# Fitting a minibinder to a Thermus HEPN protein

Look first at a tyrosine on one of the target's loops, with a cluster of the binder's aliphatic side chains gathered around it. It belongs to a HEPN domain-containing protein from Thermus, and its partner is an 80-residue minibinder.

The target reads: MRGEAERWLRRALEDLDAAFSLEASRHPDVLAFLAQQAVEKALKAVWVQLGLLPPRTHDLAYLWEEVEDKVKASLNPDHLDFLTRFGVQARYPDLEVLPEEAREALSLAQVLVAELRRWLHDR

Our starting binder reads: GIVDFLRVLFRGNFSKDEQVELFRAEAIREGKGAEFEAIVAKARADESLSPWKKFRRIQRKFYFLVLGLDEDEYGAPDDQ

Modelled complex:
């Protein structure tokens, strides 16, 4: 694994760990945002591992679509689109995140980061 | 407004085609119907895009056109 990719993955795991420390009933917005950020950073680690310059986008489906043919993993693009919503919601303070949405975001992020970590670890 | 639109969009169980119709209606309300139709026509004309990627192109351009979300944040860089 390239050193820069390792740094991106480490930051992804830090965001995921922080998300696990939150209660969905108390901080659903922050929890869901950290879940989205963890997956974003893990996807950017993959871009860097492939020798590509990751774009600044928060669109997780885009980050995956552009590299999926080079990665031995199967990520569901609907899950990535779901998680991307929490970056959009962060721009609209009156659009609340439900606790159930935050719990789902965390569950999906855990699986997605683990899949990407396995691929990165095999490099 | 935009918040109510997003609440419906994100919590409704809409197909991709239904979502494009919701985008169209919101673009019209914002006075950007013609710009949105140009986005749809351009995406549909690009034979290199799968149906999923056509939808994604329309969605990302809608986010920029109507929601003002930066294309660096929620779009792909234009190839041209």
């Amino acid at each position: 694994m390239r050193g820069e990719a390792e740094r991106w993955l480490r930051r992804a795991l830090e965001d995921l760990d922080a998300a696990f420390s939150l209660e969905a009933s108390r901080h659903p917005d922050v929890l869901a945002f950290l879940a989205q950020q963890a997956v974003e950073k893990a996807l950017k680690a993959v871009w860097v591992q492939l020798g590509l310059l990751p774009p600044r986008t928060h669109d997780l489906a885009y980050l995956w679509e552009e590299v999926e043919d080079k990665v031995k993993a199967s990520l569901n693009p609907d899950h990535l689109d779901f998680l991307t919503r929490f970056g959009v919601q962060a721009r609209y303070p009156d659009l609340e995140v439900l606790p159930e949405e935050a719990r789902e975001a965390l569950s999906l992020a855990q699986v997605l980061v683990a899949e990407l970590r396995r691929w990165l670890h095999d490099r | 407004g935009i918040v109510d639109f997003l609440r419906v969009l994100f919590r409704g169980n809409f197909s991709k085609d239904e979502q494009v119709e919701l985008f169209r209606a919101e673009a019209i309300r914002e006075g950007k119907g013609a710009e949105f139709e140009a986005i749809v026509a351009k995406a549909r004309a690009d034979e290199s895009l799968s149906p999923w990627k056509k939808f994604r192109r329309i969605q990302r351009k809608f986010y920029f056109l109507v929601l003002g979300l930066d294309e660096d944040e929620y779009g792909a860089p234009d190839d041209q």

That tyrosine is target Y92. The site continues past target V88 to an acidic patch of target D59, E65 and D81. Every structure and outcome here is a computed view of the interface, not a laboratory measurement. Each trial makes substitutions in the binder and is compared with the incumbent, the best design so far.

## Around the binding face

We begin with R29A, in helix 2, where the arginine has no steady hold on the target. Probably, this leaves the binder binding about as tightly. Alanine makes no steady contact either, which may explain the indifference. We keep the starting design.

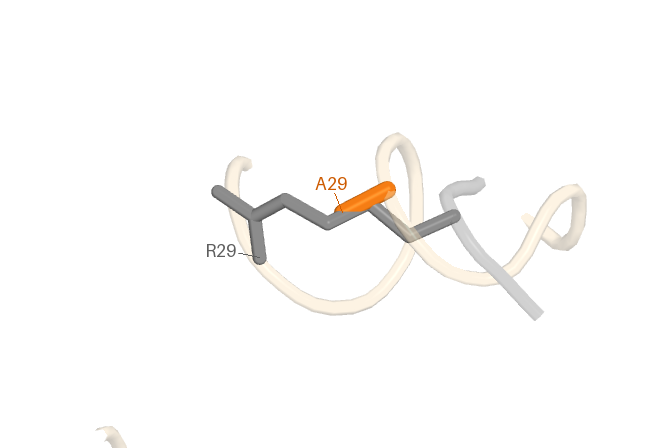
R29A, with no target residue near enough to draw; close-ups show old side chains in gray, new ones in orange and target residues in blue. The close-ups each come from a single predicted structure, whose polar contacts are dashed; the discussion ignores those that don't recur across predictions.

Next comes R56Y+Y63T+L67A. Binder R56 forms salt bridges across the acidic patch, Y63 grazes target V88, and L67's backbone hydrogen-bonds to target Y92. In prediction, this set falls far short of the incumbent. No reliable binding arrangement emerges. Lost charge pairing could contribute, but we cannot single out one substitution.

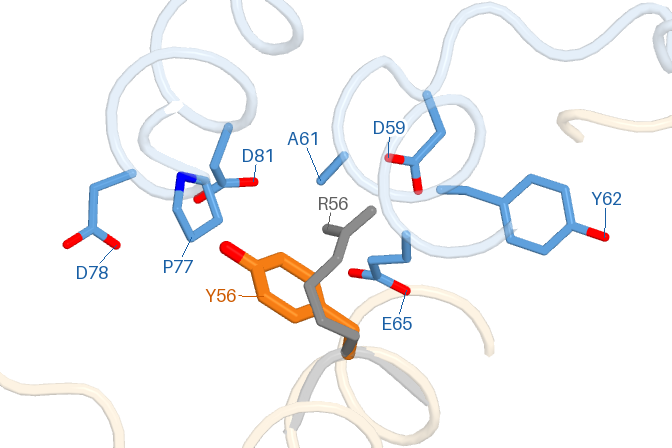
R56Y laid onto the earlier pose, near target D59, E65 and D81.

Now take F10L+D72E+Y74M. Binder F10 lies against target R85, V88, Q89 and L95, while D72 skims target R56 and T57. Binder Y74 nestles by target H58 and T84 and hydrogen-bonds to the backbone of target G87 and V88. With these substitutions, the target is expected to find a far looser partner. The placement becomes uncertain, plausibly because two well-seated rings disappear together.

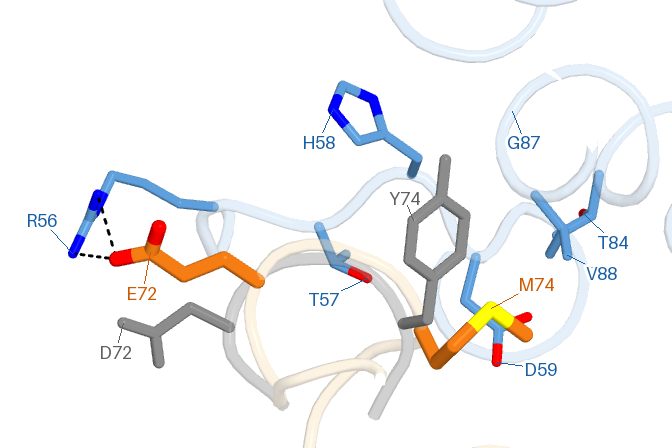
Y74M and D72E, with target T57, H58, G87 and V88.

R11S shortens an arginine that pairs with target E96 and E101, hydrogen-bonds to that E96's backbone and rests on target L98. For this mutant, predicted binding is diminished. The binder finds no convincing position; serine presumably lacks the reach and charge to engage those glutamates.

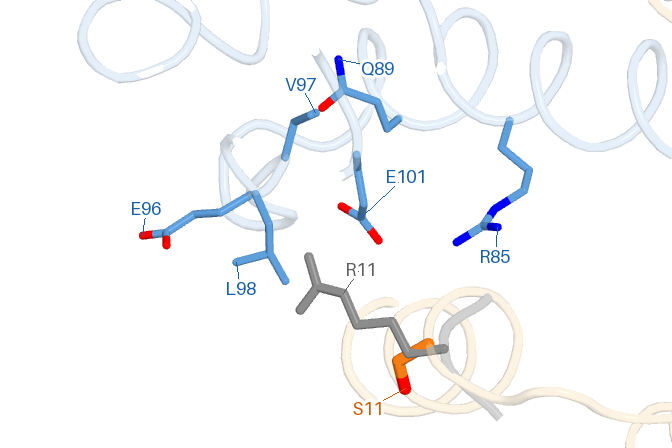
R11S beside target E96, L98 and E101.

## The tail and the edge of helix 4

A76F enlarges a tail alanine that leans on target Y62. The binder probably holds on about as tightly as before. Phenylalanine meets the same tyrosine, so its extra surface apparently adds little.

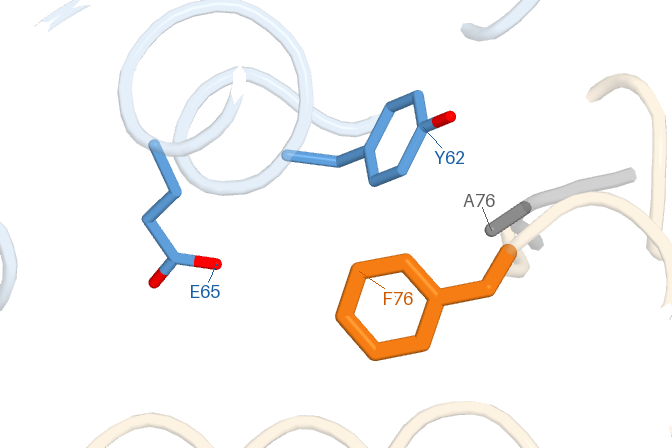
A76F near target Y62 and E65.

W52R replaces a tryptophan that hydrogen-bonds to target E65 and touches target P77. Its computed standing roughly matches the incumbent's. Arginine keeps both neighbours and forms a salt bridge with the glutamate, while binder Q59 loses its hydrogen bond to target D81. Gain and loss may cancel.

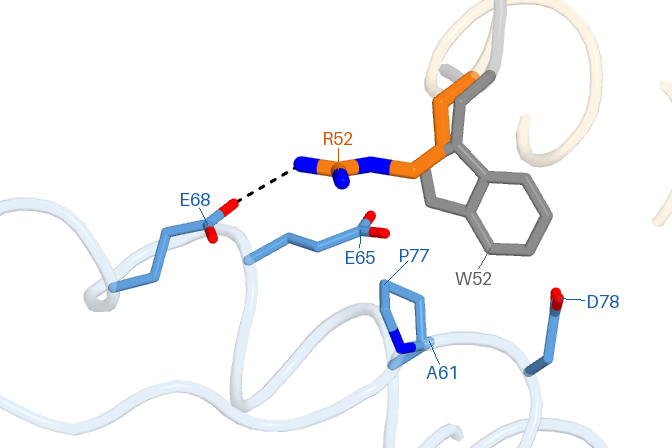
W52R with target E65, E68 and P77.

A76P puts a rigid ring where alanine meets target Y62. If we build it in, the target is predicted to find an essentially unchanged partner. Proline keeps that contact, suggesting the tail tolerates some stiffening.

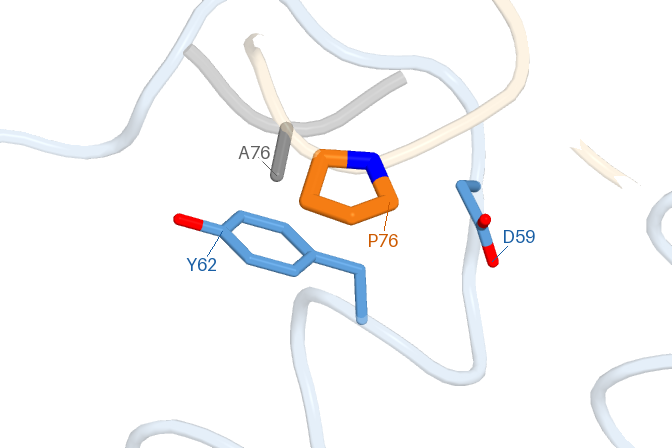
A76P near target D59 and Y62.

A76V tries a branched side chain at that same contact with target Y62. Modelled binding is preserved. Valine has no steady target contact, so this position seems to contribute little. The starting design remains our incumbent.

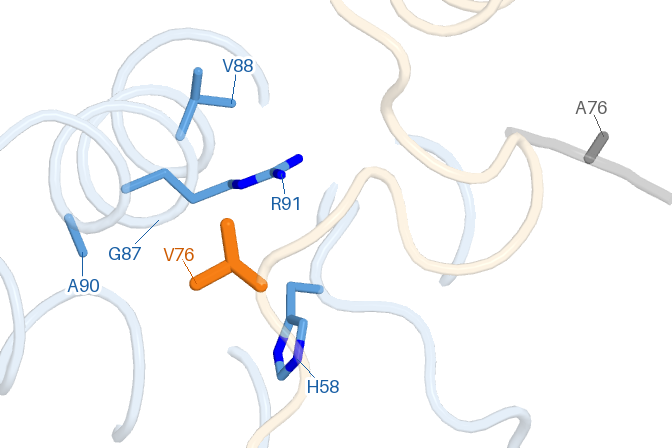
A76V, with the old binder laid onto the new pose, near target H58, V88 and R91.

## Helix 1 and the target loop

Consider L6W+R7L+R60Y. Binder L6 sits against target Y92 and L95; R7 engages target D94's backbone, L95 and E96; and R60 brushes target D59 and E65. Probably, this leaves the binder binding far less tightly. The complex cannot be placed with confidence. Crowding by tryptophan and lost positive charge are both candidates, and this trial cannot separate them.

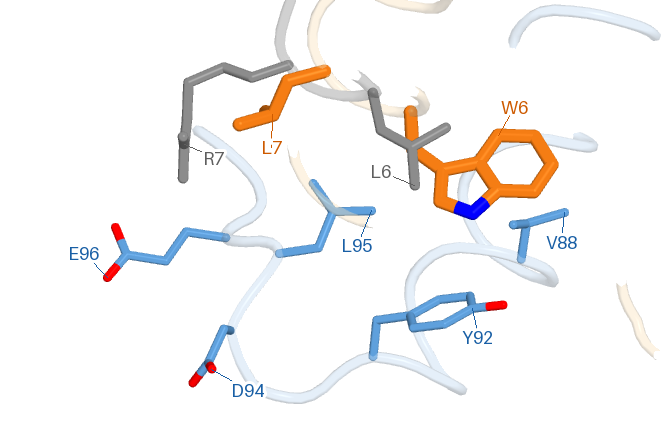
L6W and R7L against target Y92, D94, L95 and E96.

F10Y+Q59D+G75S alters the ring beside target V88, the glutamine bonded to target D81, and a glycine just within reach of target T57. This set underperforms the incumbent by a wide predicted margin. There is no dependable structure to inspect. Aspartate facing aspartate could be repulsive, although either other substitution might matter too.

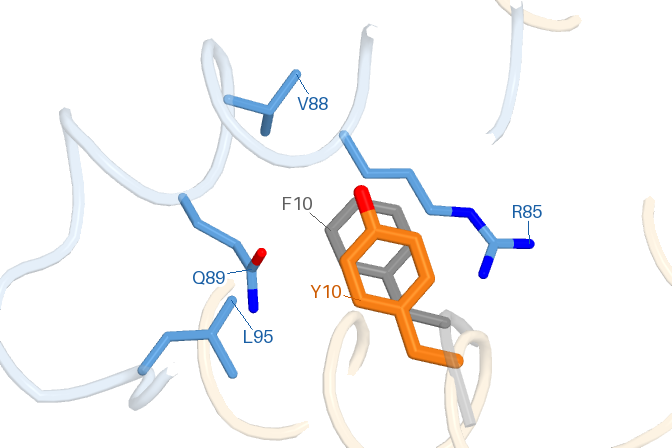
F10Y laid onto the earlier pose, among target R85, V88, Q89 and L95.

R11L puts a hydrophobic residue in place of the arginine spanning target E96, L98 and E101. The target is expected to find this a much looser partner. As with serine, the placement is unresolved. Together, these results suggest that arginine's charge and hydrogen bonding matter, and that greasy bulk cannot replace them.

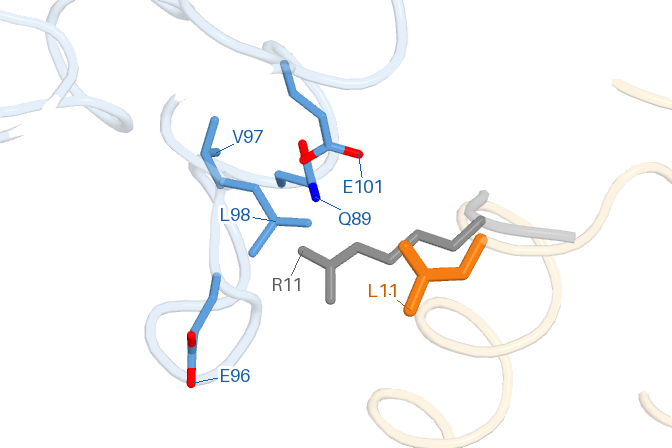
R11L beside target E96, L98 and E101.

## Along the target from V88 to E96

F64V trims a helix 4 phenylalanine with no steady target contact. Here predicted binding is enhanced. Valine makes no steady contact either, but neighbouring binder Y63 now settles on target V88, while binder R56 leaves target A61. The effect may be indirect, through repacking of the helix. We carry F64V forward.

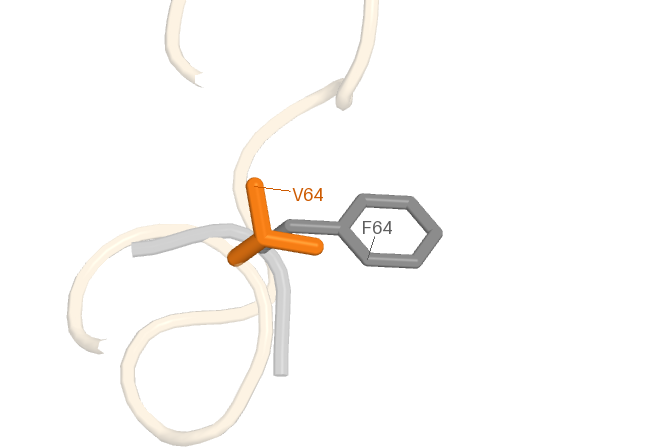
F64V, with no target residue close enough to show.

L69E introduces a charge where leucine covers target V88 and R91. The binder probably binds far less tightly. Glutamate gains a salt bridge to target R91 but gives up the valine, and backbone hydrogen bonds vanish from binder L67 to target Y92 and from binder E73 to target T57 and H58. A new ion pair apparently cannot pay for an unseated loop.

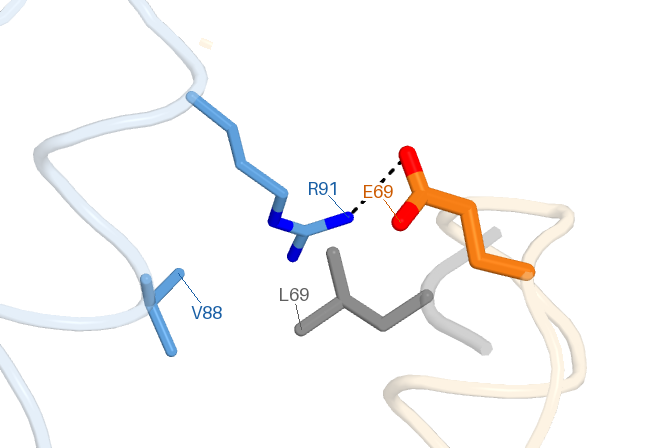
L69E against target V88 and R91.

R7N shortens the arginine that reaches target D94, L95 and E96. In prediction, it underperforms the incumbent. Asparagine only grazes target L95, and seems too short for the backbone hydrogen bond, with no charge for the salt bridge.

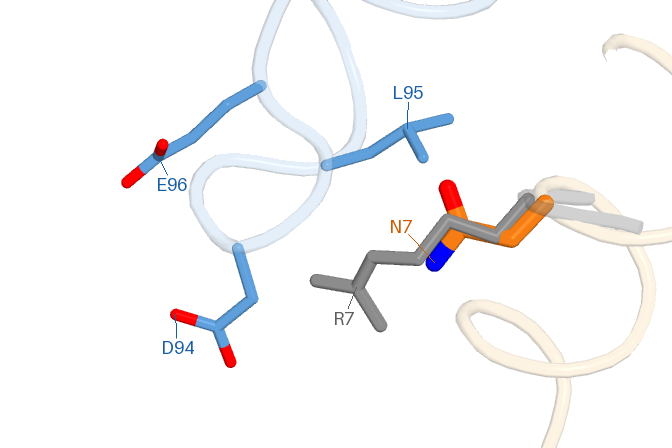
R7N beside target D94, L95 and E96.

L69Q offers a neutral, polar replacement for the leucine on target V88 and R91. With it, the target is predicted to find a looser partner. Glutamine retains only the arginine contact. Both polar replacements lose target V88, which argues for a hydrophobic residue here.

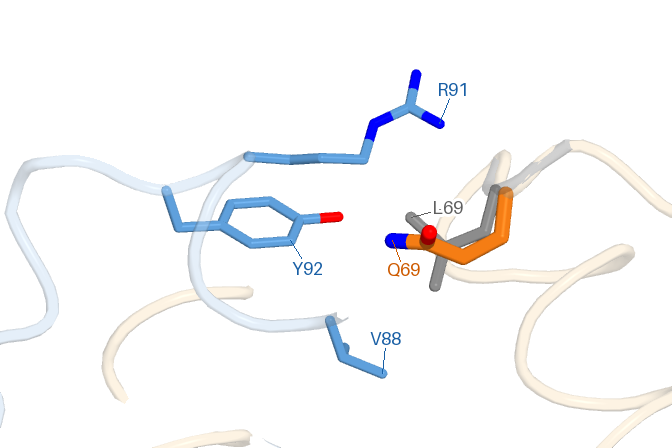
L69Q with target V88, R91 and Y92.

## Helix 4 and the acidic patch

R56K keeps the positive charge that pairs with target D59, E65 and D81. This mutant's computed binding is enhanced. Lysine bridges only the two aspartates, and some binder loop contacts disappear, so the contacts do not explain the gain. R56K joins F64V in the incumbent.

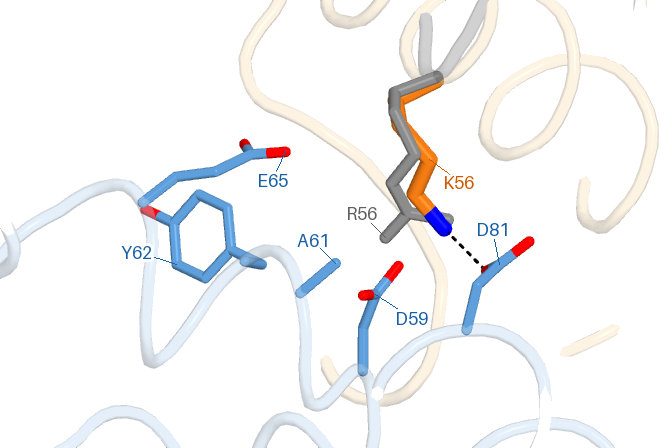
R56K facing target D59, E65 and D81.

F14L+F23M+K56Y changes two phenylalanines without steady target contacts, plus the lysine paired with target D59 and D81. Probably, this leaves the binder binding more tightly. Tyrosine lies against target A61, P77 and D81 and hydrogen-bonds to target D78. Binder K53 gains a salt bridge to target E68, while binder E73 loses one to target R91. Broader packing may help, though the credit belongs to the set. We keep all three.

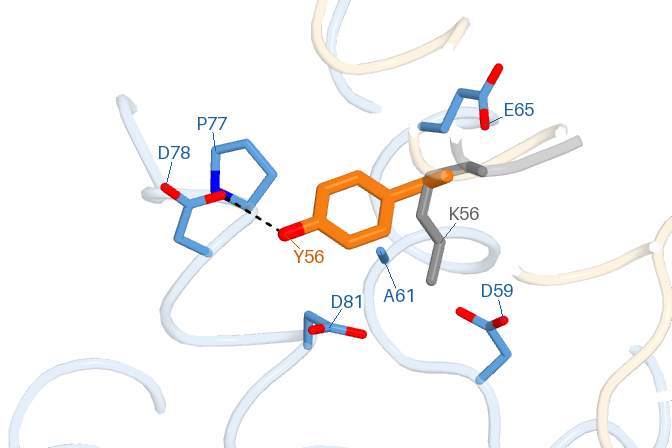
K56Y among target A61, P77, D78 and D81.

Y56R restores the original arginine, removing the ring from target A61, P77, D78 and D81. Its predicted standing is below the incumbent's. The salt bridges to the acidic patch return, but those from binder K53 and R57 to target E68 and E65 are lost. Tyrosine thus beats arginine in this background, perhaps because it packs while its neighbours handle the charge. The earlier failure of R56Y+Y63T+L67A may therefore reflect the accompanying substitutions or the different background.

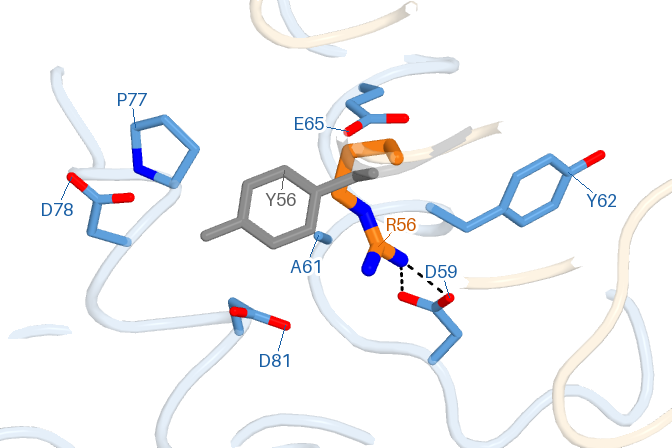
Y56R near target D59, E65, P77, D78 and D81.

## The whole interface

The best design carries F14L+F23M+R56Y+F64V, and is predicted to bind far better than the start, with a confidently modelled interface.

Its sequence is: GIVDFLRVLFRGNLSKDEQVELMRAEAIREGKGAEFEAIVAKARADESLSPWKKFYRIQRKFYVLVLGLDEDEYGAPDDQ

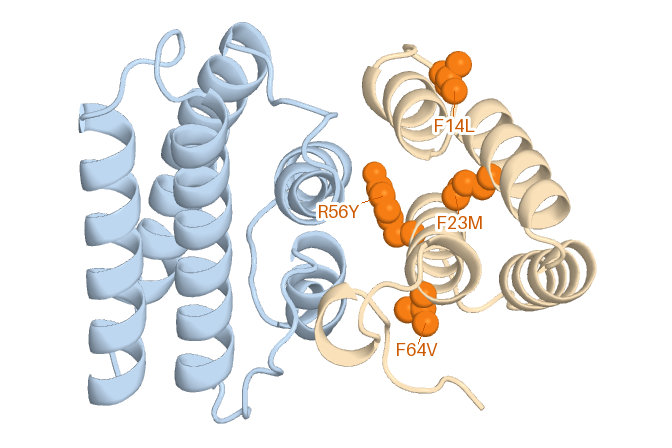
The final complex, with the target pale blue, the binder pale orange and side chains that differ from the start as orange spheres.

So what does this target want? The predictions favor arginines at binder positions 7 and 11, long enough to hydrogen-bond to the backbone of the target's acidic loop, and a hydrophobic leucine at 69 against target V88. They favor tyrosine at binder 56, with K53, R57 and R60 supplying positive charge around it, and valine over phenylalanine at 64. Binder L6, F10 and Y74 look like packing anchors, and Q59 like a useful hydrogen-bond partner, although these are changed only in combinations. Binder positions 29, 52 and 76 tolerate the replacements tried.

The predictions argue against shorter, uncharged residues at binder 7 and 11, and against polar ones at 69, even when they offer a new salt bridge.